Side-chain replacements in a minibinder against a Devosiaceae HIT domain protein

The starting design was a helical minibinder of 69 residues, modeled with its first and third helices against a HIT domain-containing protein from Devosiaceae. All structures and effects on binding were computed predictions, not measurements.

Target sequence: MSAPADTVVGQRVALAREGRNPWLVARVSSGWVVMSDKQVVPGQLILLADPVVTTLNDLGPRERISFLTDMVLIGDALLAVTGCLRVNYDILGNTDPALHAHIVPRYVSETEERRVMPIWLYDWSTAELFSEDIHGELRRALGVEIARLTLAQAAE

Starting design: MSKKEESMREVIFYAKVIEVIDKNKDNPEEAIEKIKEVLADMYDDKEEREELLKSLLKYILEIYAKRAQ

The two are predicted to dock like this:
């Protein structure tokens, strides 16, 4: 079994540490926030754990609280910036086996059929790829808000 | 600098600020000096650097006051 550092998550954390991750949105206490490669819905985010570990349950109690709290902080930023109806949170890891959380805004503009589905049931083959031209301003706005919330939380 | 480049610069700057604060837990003077170094590396305009540092001062001082408790 590959070490967590050798996964896609691990590679993207390494790029983020070097200032070279093109999907970067923000740094939070428990890791790095990035735009998803495919924007199945606009504003679809991933929290990549740093340090890179295999699963949520590999974190100690304090680090678990930090990771889960950061997930909610990122969700709060999505609500504020996008006006989405709600946020879905998914911690999986079957395909990419290092700790990451999908943090996904859900919109009233989604079709009625699609709104009741997890995004994993969408047709991903036609999903828009992340690009600066299309998503860059959204990425910036989310990054500013996440940074503001992170600093405010640290100051409490 | 293009709007895209300014956007990515801003994102990286805030990420570096968070890391500096995390890595300098007990030394606010060192954290501030490192943030000034980041500003000098990333921003050419002195007034822009001073405005960014000033906007962060509230959070920096509050974080370190809490850490000293």
């Amino acid at each position: 079994m590959s070490a967590p550092a050798d996964t896609v998550v691990g590679q993207r954390v390494a790029l983020a540490r070097e200032g070279r991750n093109p999907w970067l949105v923000a740094r939070v206490s428990s890791g790095w926030v990035v735009m998803s490669d495919k924007q199945v819905v606009p504003g679809q985010l991933i929290l990549l754990a740093d340090p890179v570990v295999t699963t949520l349950n590999d974190l100690g109690p304090r680090e678990r609280i930090s990771f889960l709290t950061d997930m909610v902080l990122i969700g709060d930023a999505l609500l504020a910036v996008t006006g989405c109806l709600r946020v879905n949170y998914d911690i999986l890891g079957n395909t990419d086996p290092a700790l990451h959380a999908h943090i996904v805004p859900r919109y009233v503009s989604e079709t009625e059929e699609r709104r009741v589905m997890p995004i994993w049931l969408y047709d991903w083959s036609t999903a828009e790829l992340f690009s600066e031209d299309i998503h860059g301003e959204l990425r910036r706005a989310l990054g500013v808000e996440i940074a503001r919330l992170t600093l405010a939380q640290a100051a409490e | 600098m293009s709007k895209k480049e300014e956007s990515m610069r801003e994102v990286i700057f805030y990420a570096k600020v968070i890391e500096v604060i995390d890595k300098n837990k007990d030394n606010p003077e060192e954290a501030i000096e490192k943030i000034k170094e980041v500003l000098a590396d990333m921003y050419d305009d002195k007034e822009e650097r001073e405005e960014l540092l000033k906007s962060l001062l509230k959070y920096i001082l509050e974080i370190y006051a809490k850490r000293a408790q």

Helix 1 supplied most of the interface. Near its beginning, binder Lys4 and Glu10 formed salt bridges with target Asp133 and Arg140, while Ser7 lay against target Arg140 and Met8 against target Pro22. Further along, Val11 met target Leu24 and Val25, Tyr14 met target Ala147, and Ile18 and Glu19 both reached target Arg27. On helix 3, Tyr59, Ile63 and Lys66 followed the end of the target chain from Leu151 to Glu156. Each trial made replacements in the working design, meaning the best binder sequence up to that point.

Trial 1. Given Val11Ala, the model expected greatly diminished binding. Binder Val11 had rested on target Leu24 and Val25, a nonpolar patch where a loop enters a strand, and the variant could not be placed reliably. Alanine, with only a methyl group, was probably too short to cover the patch. Val11 was retained.

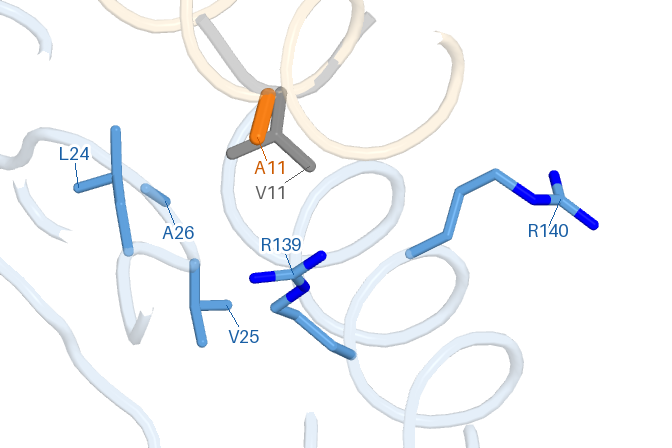
Val11Ala, with the old side chain in gray, the new one in orange, and target residues including Leu24, Val25 and Arg140 in blue. Throughout, dashed lines are the polar contacts of just the one model drawn; the discussion ignores those that don't recur across predictions.

Trial 2. When Ile12Tyr/Tyr59Phe was introduced into the working design, predicted binding declined. Binder Ile12 had only grazed target Gly19 and Leu24, whereas Tyr59 lay against target Leu151 and Ala152. The pair added a bulky ring at the interface edge and removed a hydroxyl from helix 3. No dependable pose emerged and neither effect was isolated, and both replacements were dropped.

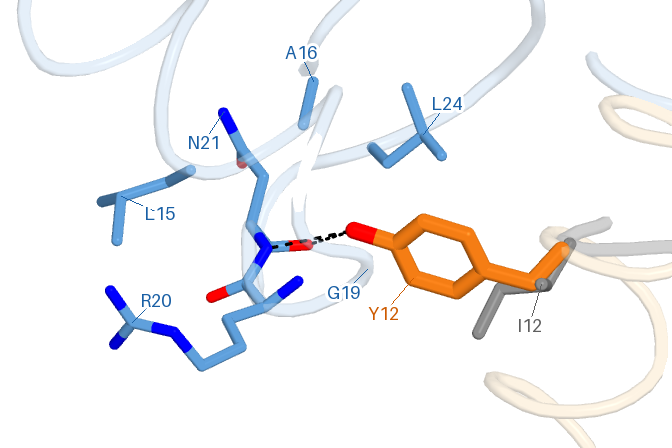
Ile12Tyr beside target Gly19, Arg20, Asn21 and Leu24.

Trial 3. Calculations indicated that Met8Gln/Val11Pro strongly disfavored complex formation. Binder Met8 had touched target Pro22, and Val11 had covered target Leu24 and Val25, but the variant's position was uncertain. Proline lacks the amide hydrogen needed for helical hydrogen bonding and may have distorted helix 1, although a contribution from glutamine could not be excluded. Neither was kept.

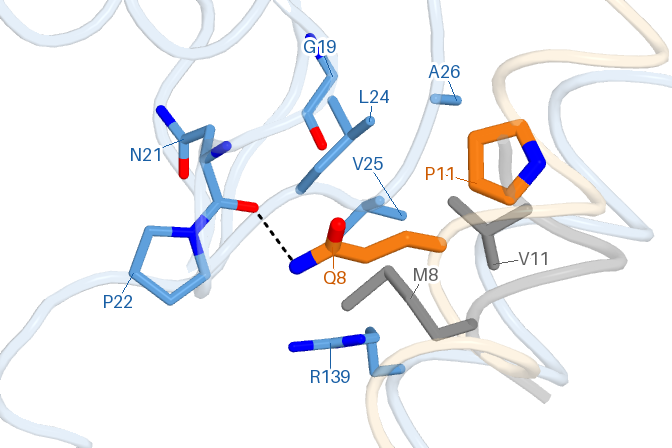
Met8Gln/Val11Pro with target Pro22, Leu24, Val25 and Arg139.

Trial 4. Had Met8Tyr/Leu56Tyr gone ahead, the result would have been a far poorer predicted binder than the working design. Binder Met8 had leaned on target Pro22, and Leu56 had scarcely reached target Leu151. Two rigid aromatic rings may have been hard to accommodate in place of aliphatic chains, but there was no trustworthy pose to show any crowding. The working design stood.

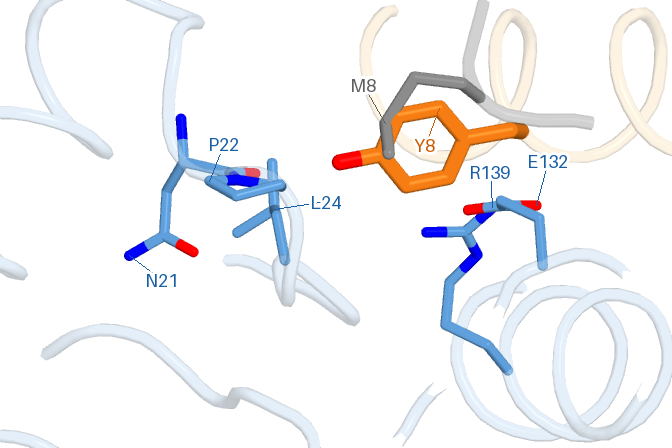
Met8Tyr, laid onto the earlier design's pose, near target Pro22, Leu24 and Glu132.

Trial 5. When Lys4Glu/Met8Gln was modeled, the complex was greatly destabilized. Binder Lys4 had lain along target Glu132 and paired with Asp133, while Met8 had contacted target Pro22. The new contacts could not be assigned. Glutamate would bring a negative charge to two acidic residues, a plausible source of repulsion, though it was not tested alone. The pair was discarded.

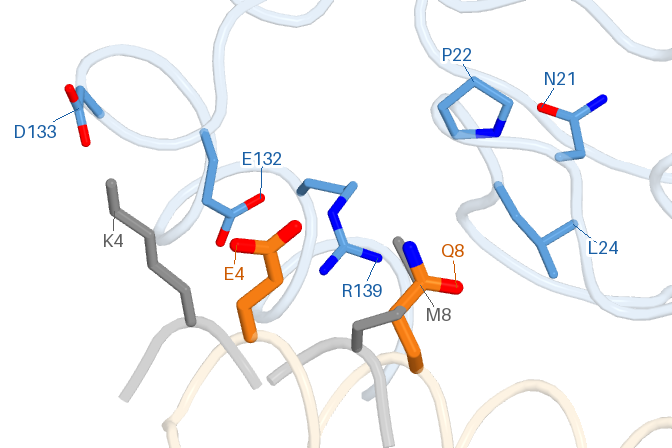
Lys4Glu/Met8Gln with target Pro22, Glu132 and Asp133.

Trial 6. Given Glu10Tyr/Ile18Asp, binding was expected to be much weaker. Binder Glu10 had paired with target Arg140, and Ile18 had nestled among target Arg27, Thr150 and Leu151. Tyrosine cannot supply that salt bridge, and burying aspartate against a leucine would cost it its hydration. Either could explain the result. The variant had no well-defined placement and was not adopted.

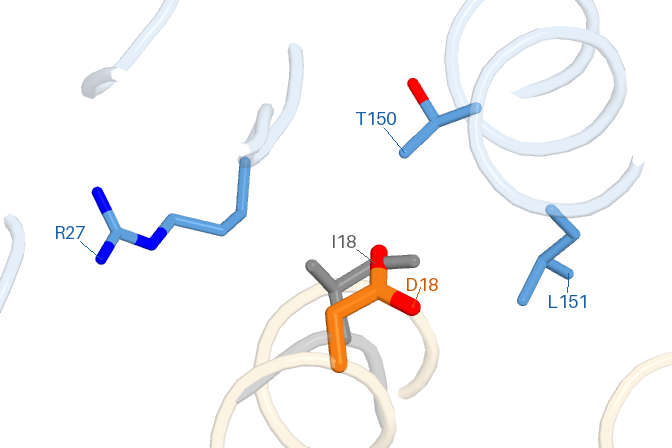
Ile18Asp, superimposed on the earlier design's pose, with target Arg27, Thr150 and Leu151.

Trial 7. When Val17Ala was introduced, predicted binding fell sharply. Binder Val17 had made no consistent contact with the target, and the variant's pose was unresolved, so the contacts did not explain the loss. The valine may have supported the binder's own helix packing, and it stayed in place.

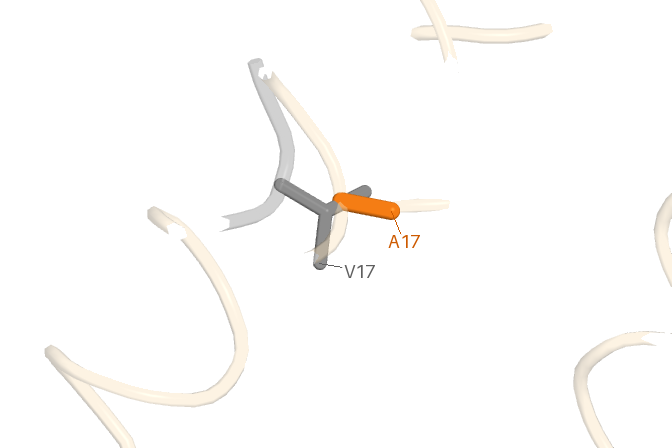
Val17Ala, with no target residue near enough to be drawn.

Trial 8. Calculations indicated that Glu19Lys weighed heavily against complex formation. Binder Glu19 had sat against Arg27 and Trp32, both on target strands, and no credible arrangement was found with lysine. Reversing the charge beside an arginine probably turned attraction into repulsion. The glutamate was retained.

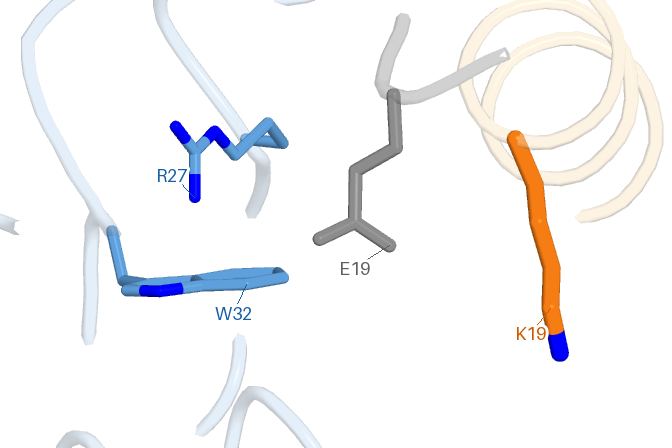
Glu19Lys beside target Arg27 and Trp32.

Trial 9. Had Lys4His/Ile18Tyr been adopted, predicted binding would have fallen far below that of the working design. The variant's contacts were indeterminate. Histidine, shorter than lysine and mostly uncharged, was unlikely to preserve the salt bridge to target Asp133. Tyrosine may also have been too large for the space Ile18 occupied between target Arg27, Thr150 and Leu151. The two effects could not be separated, and neither replacement was kept.

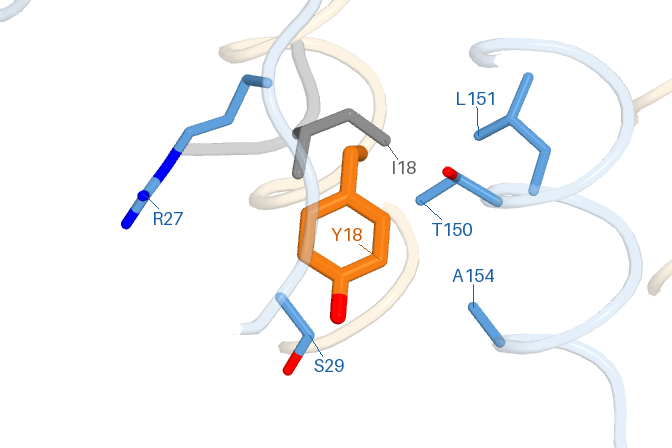
Ile18Tyr among target Arg27, Ser29, Thr150, Leu151 and Ala154.

Trial 10. When Lys4Met/Ile12Val was modeled, the complex was severely destabilized. Methionine kept much of the length of binder Lys4 but lacked the charge that complemented target Glu132 and Asp133. Valine trimmed a side chain that had only brushed target Gly19 and Leu24. With no reliable pose, neither could be singled out, and the working design was unchanged.

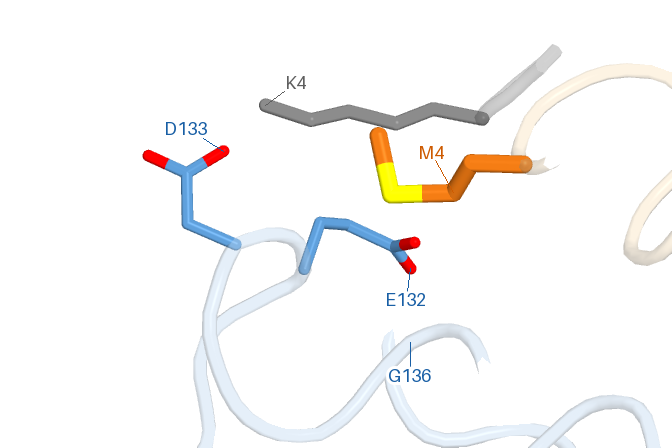
Lys4Met, laid onto the earlier design's pose, near target Glu132, Asp133 and Gly136.

Trial 11. Given Ile18Leu, the model expected far weaker binding. Binder Ile18 had fitted against target Arg27, Thr150 and Leu151, whereas the leucine variant could not be positioned with confidence. The two residues share their size and nonpolar character but branch at different carbons, which suggested that shape mattered here. Isoleucine remained.

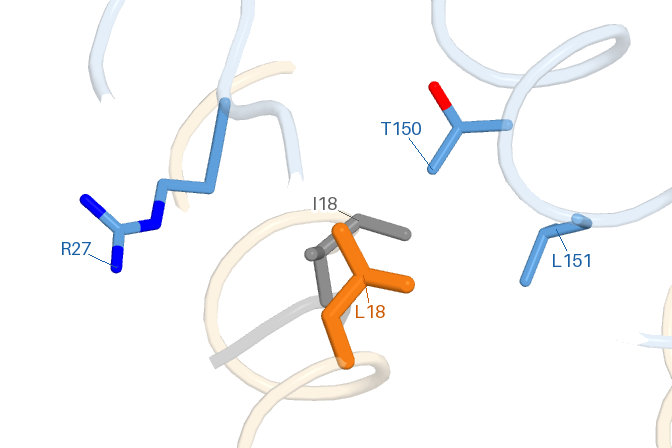
Ile18Leu with target Arg27, Thr150 and Leu151.

Trial 12. When Lys4Tyr was introduced, computed binding declined steeply. A neutral ring replaced the flexible, positively charged chain that had met target Glu132 and Asp133, and no clear binding mode remained. This single replacement showed that position 4 mattered in its own right, plausibly through its salt bridge. Lys4 was kept.

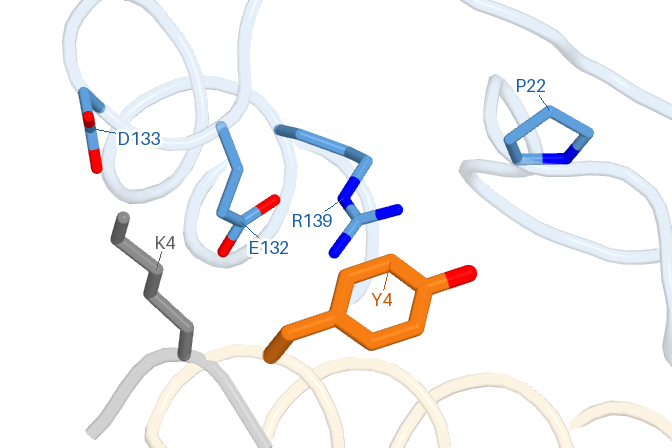
Lys4Tyr near target Pro22, Glu132, Asp133 and Arg139.

Trial 13. Calculations indicated that Lys4Arg/Ala15Asp strongly disfavored the complex. Arginine preserved the positive charge facing target Asp133, though with a different shape. Binder Ala15 had lightly touched target Arg27 and Trp32, and aspartate may have been crowded or poorly hydrated there. The variant's placement was too uncertain to distinguish these explanations, and the pair was set aside.

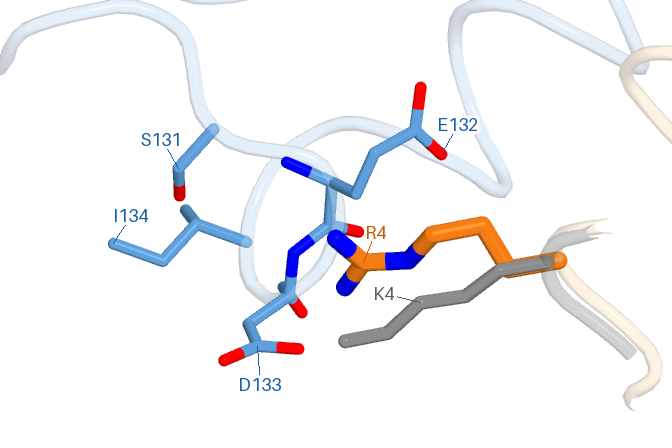
Lys4Arg, superimposed on the earlier design's pose, beside target Glu132 and Asp133.

Trial 14. With Glu62Lys in place, the variant was predicted to outperform the working design by a wide margin. On helix 3, binder Glu62 had hardly reached target Ala155, whereas lysine settled against it. Binder Val11 also gained a contact with target Arg139. Lysine's longer chain probably improved packing, and its charge may have better suited the nearby target Glu156, although no salt bridge between them appeared. Glu62Lys entered the working design.

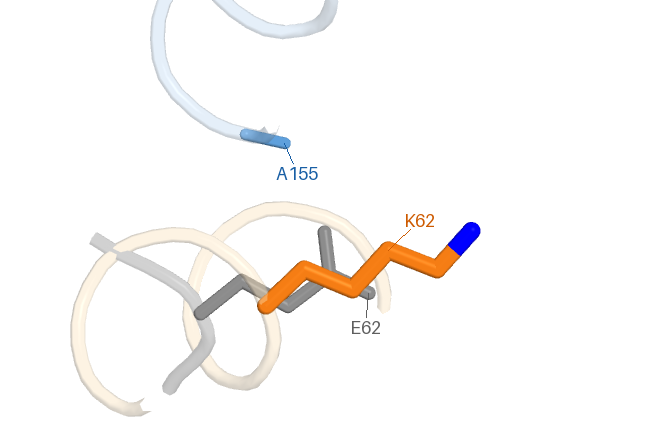
Glu62Lys beside target Ala155.

Trial 15. When Glu19His was modeled, the complex was greatly destabilized. In the working design, binder Glu19 lay against target Trp32 and formed a salt bridge with Arg27. Histidine kept only a glancing contact with that arginine, and a new contact between binder Ile18 and target Ala147 did not compensate. As with Glu19Lys, loss of the negative charge was the likely cause. Glu19 was retained.

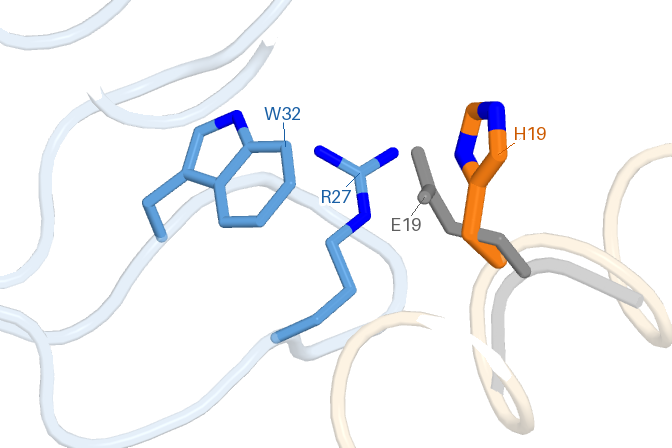
Glu19His with target Arg27 and Trp32.

Trial 16. Given Met8Gln/Asp22Ile, the model expected improved binding. Binder position 8 exchanged its contact with target Pro22 for one with Glu132, a suitable neighbor for a polar amide. Asp22 had lacked a steady partner, but isoleucine lay against target Arg27 and the loop residue Ser29, extending the interface along helix 1. Binder Val11 traded target Arg139 for Arg140, and Ile18 gained target Ala147. Met8Gln had also appeared in two unfavorable pairs but never alone, so credit could not be apportioned. Both replacements were carried forward.

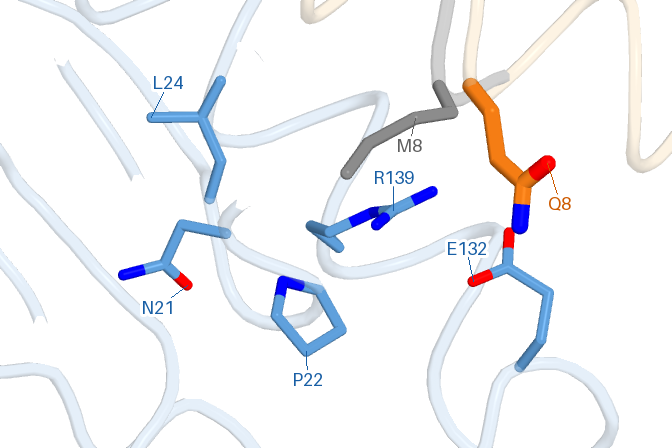
Met8Gln near target Pro22, Leu24, Glu132 and Arg139.

Trial 17. When Val11Ala was introduced into the updated working design, predicted binding dropped sharply. Binder Val11 had pressed against target Leu24, Val25 and Arg140, while alanine only skimmed the first two. Binder Gln8, Glu10 and Ile18 also lost their contacts with target Glu132, Val144 and Ala147, respectively. The spread of these losses suggested that valine helped seat the whole helix, and it was kept.

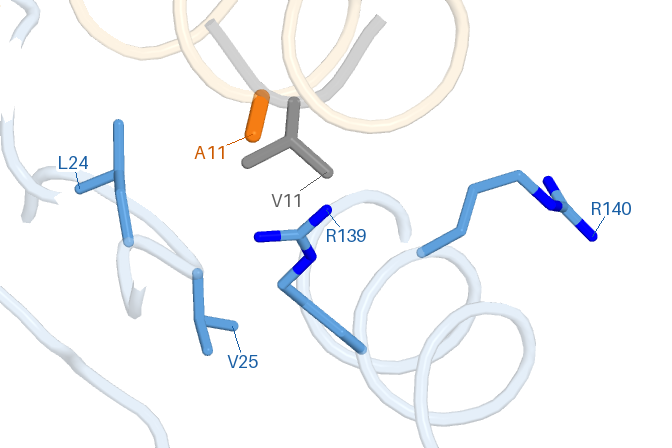
Val11Ala with target Leu24, Val25, Arg139 and Arg140.

The best design overall carried Met8Gln/Asp22Ile/Glu62Lys. It was predicted to bind far better than the starting design, and its interface was modeled with confidence.

Final design: MSKKEESQREVIFYAKVIEVIIKNKDNPEEAIEKIKEVLADMYDDKEEREELLKSLLKYILKIYAKRAQ

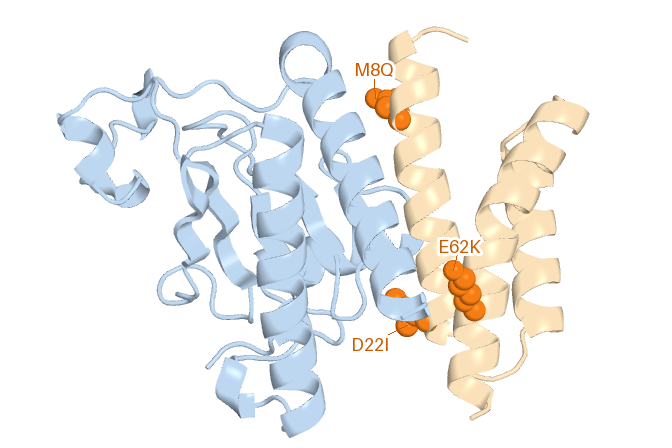
The whole final complex, with the target in pale blue, the binder in pale orange and the side chains that differ from the start as orange spheres.

The predictions favored a binder whose first helix presented closely fitting nonpolar side chains: Val11 on target Leu24 and Val25, and Ile18 among target Arg27, Ala147, Thr150 and Leu151. Complementary charges flanked them, with binder Lys4 facing target Asp133 and Glu19 facing target Arg27. Binder Glu10 likewise paired with target Arg140, though it was never changed alone. Polar Gln8 and nonpolar Ile22 were favored as a pair. On helix 3, lysine was much preferred to glutamate at position 62, where it joined Tyr59, Ile63 and Lys66 along the end of the target chain.

The predictions argued against shrinking binder Val11, altering the branching of Ile18, or giving up the charges at positions 4 and 19. They also favored keeping Val17, despite its lack of a steady target contact. Proline at position 11, aspartate at 15 or 18, and tyrosine at 8, 10, 12, 18 or 56 appeared only in unfavorable pairs, so the case against each was less direct.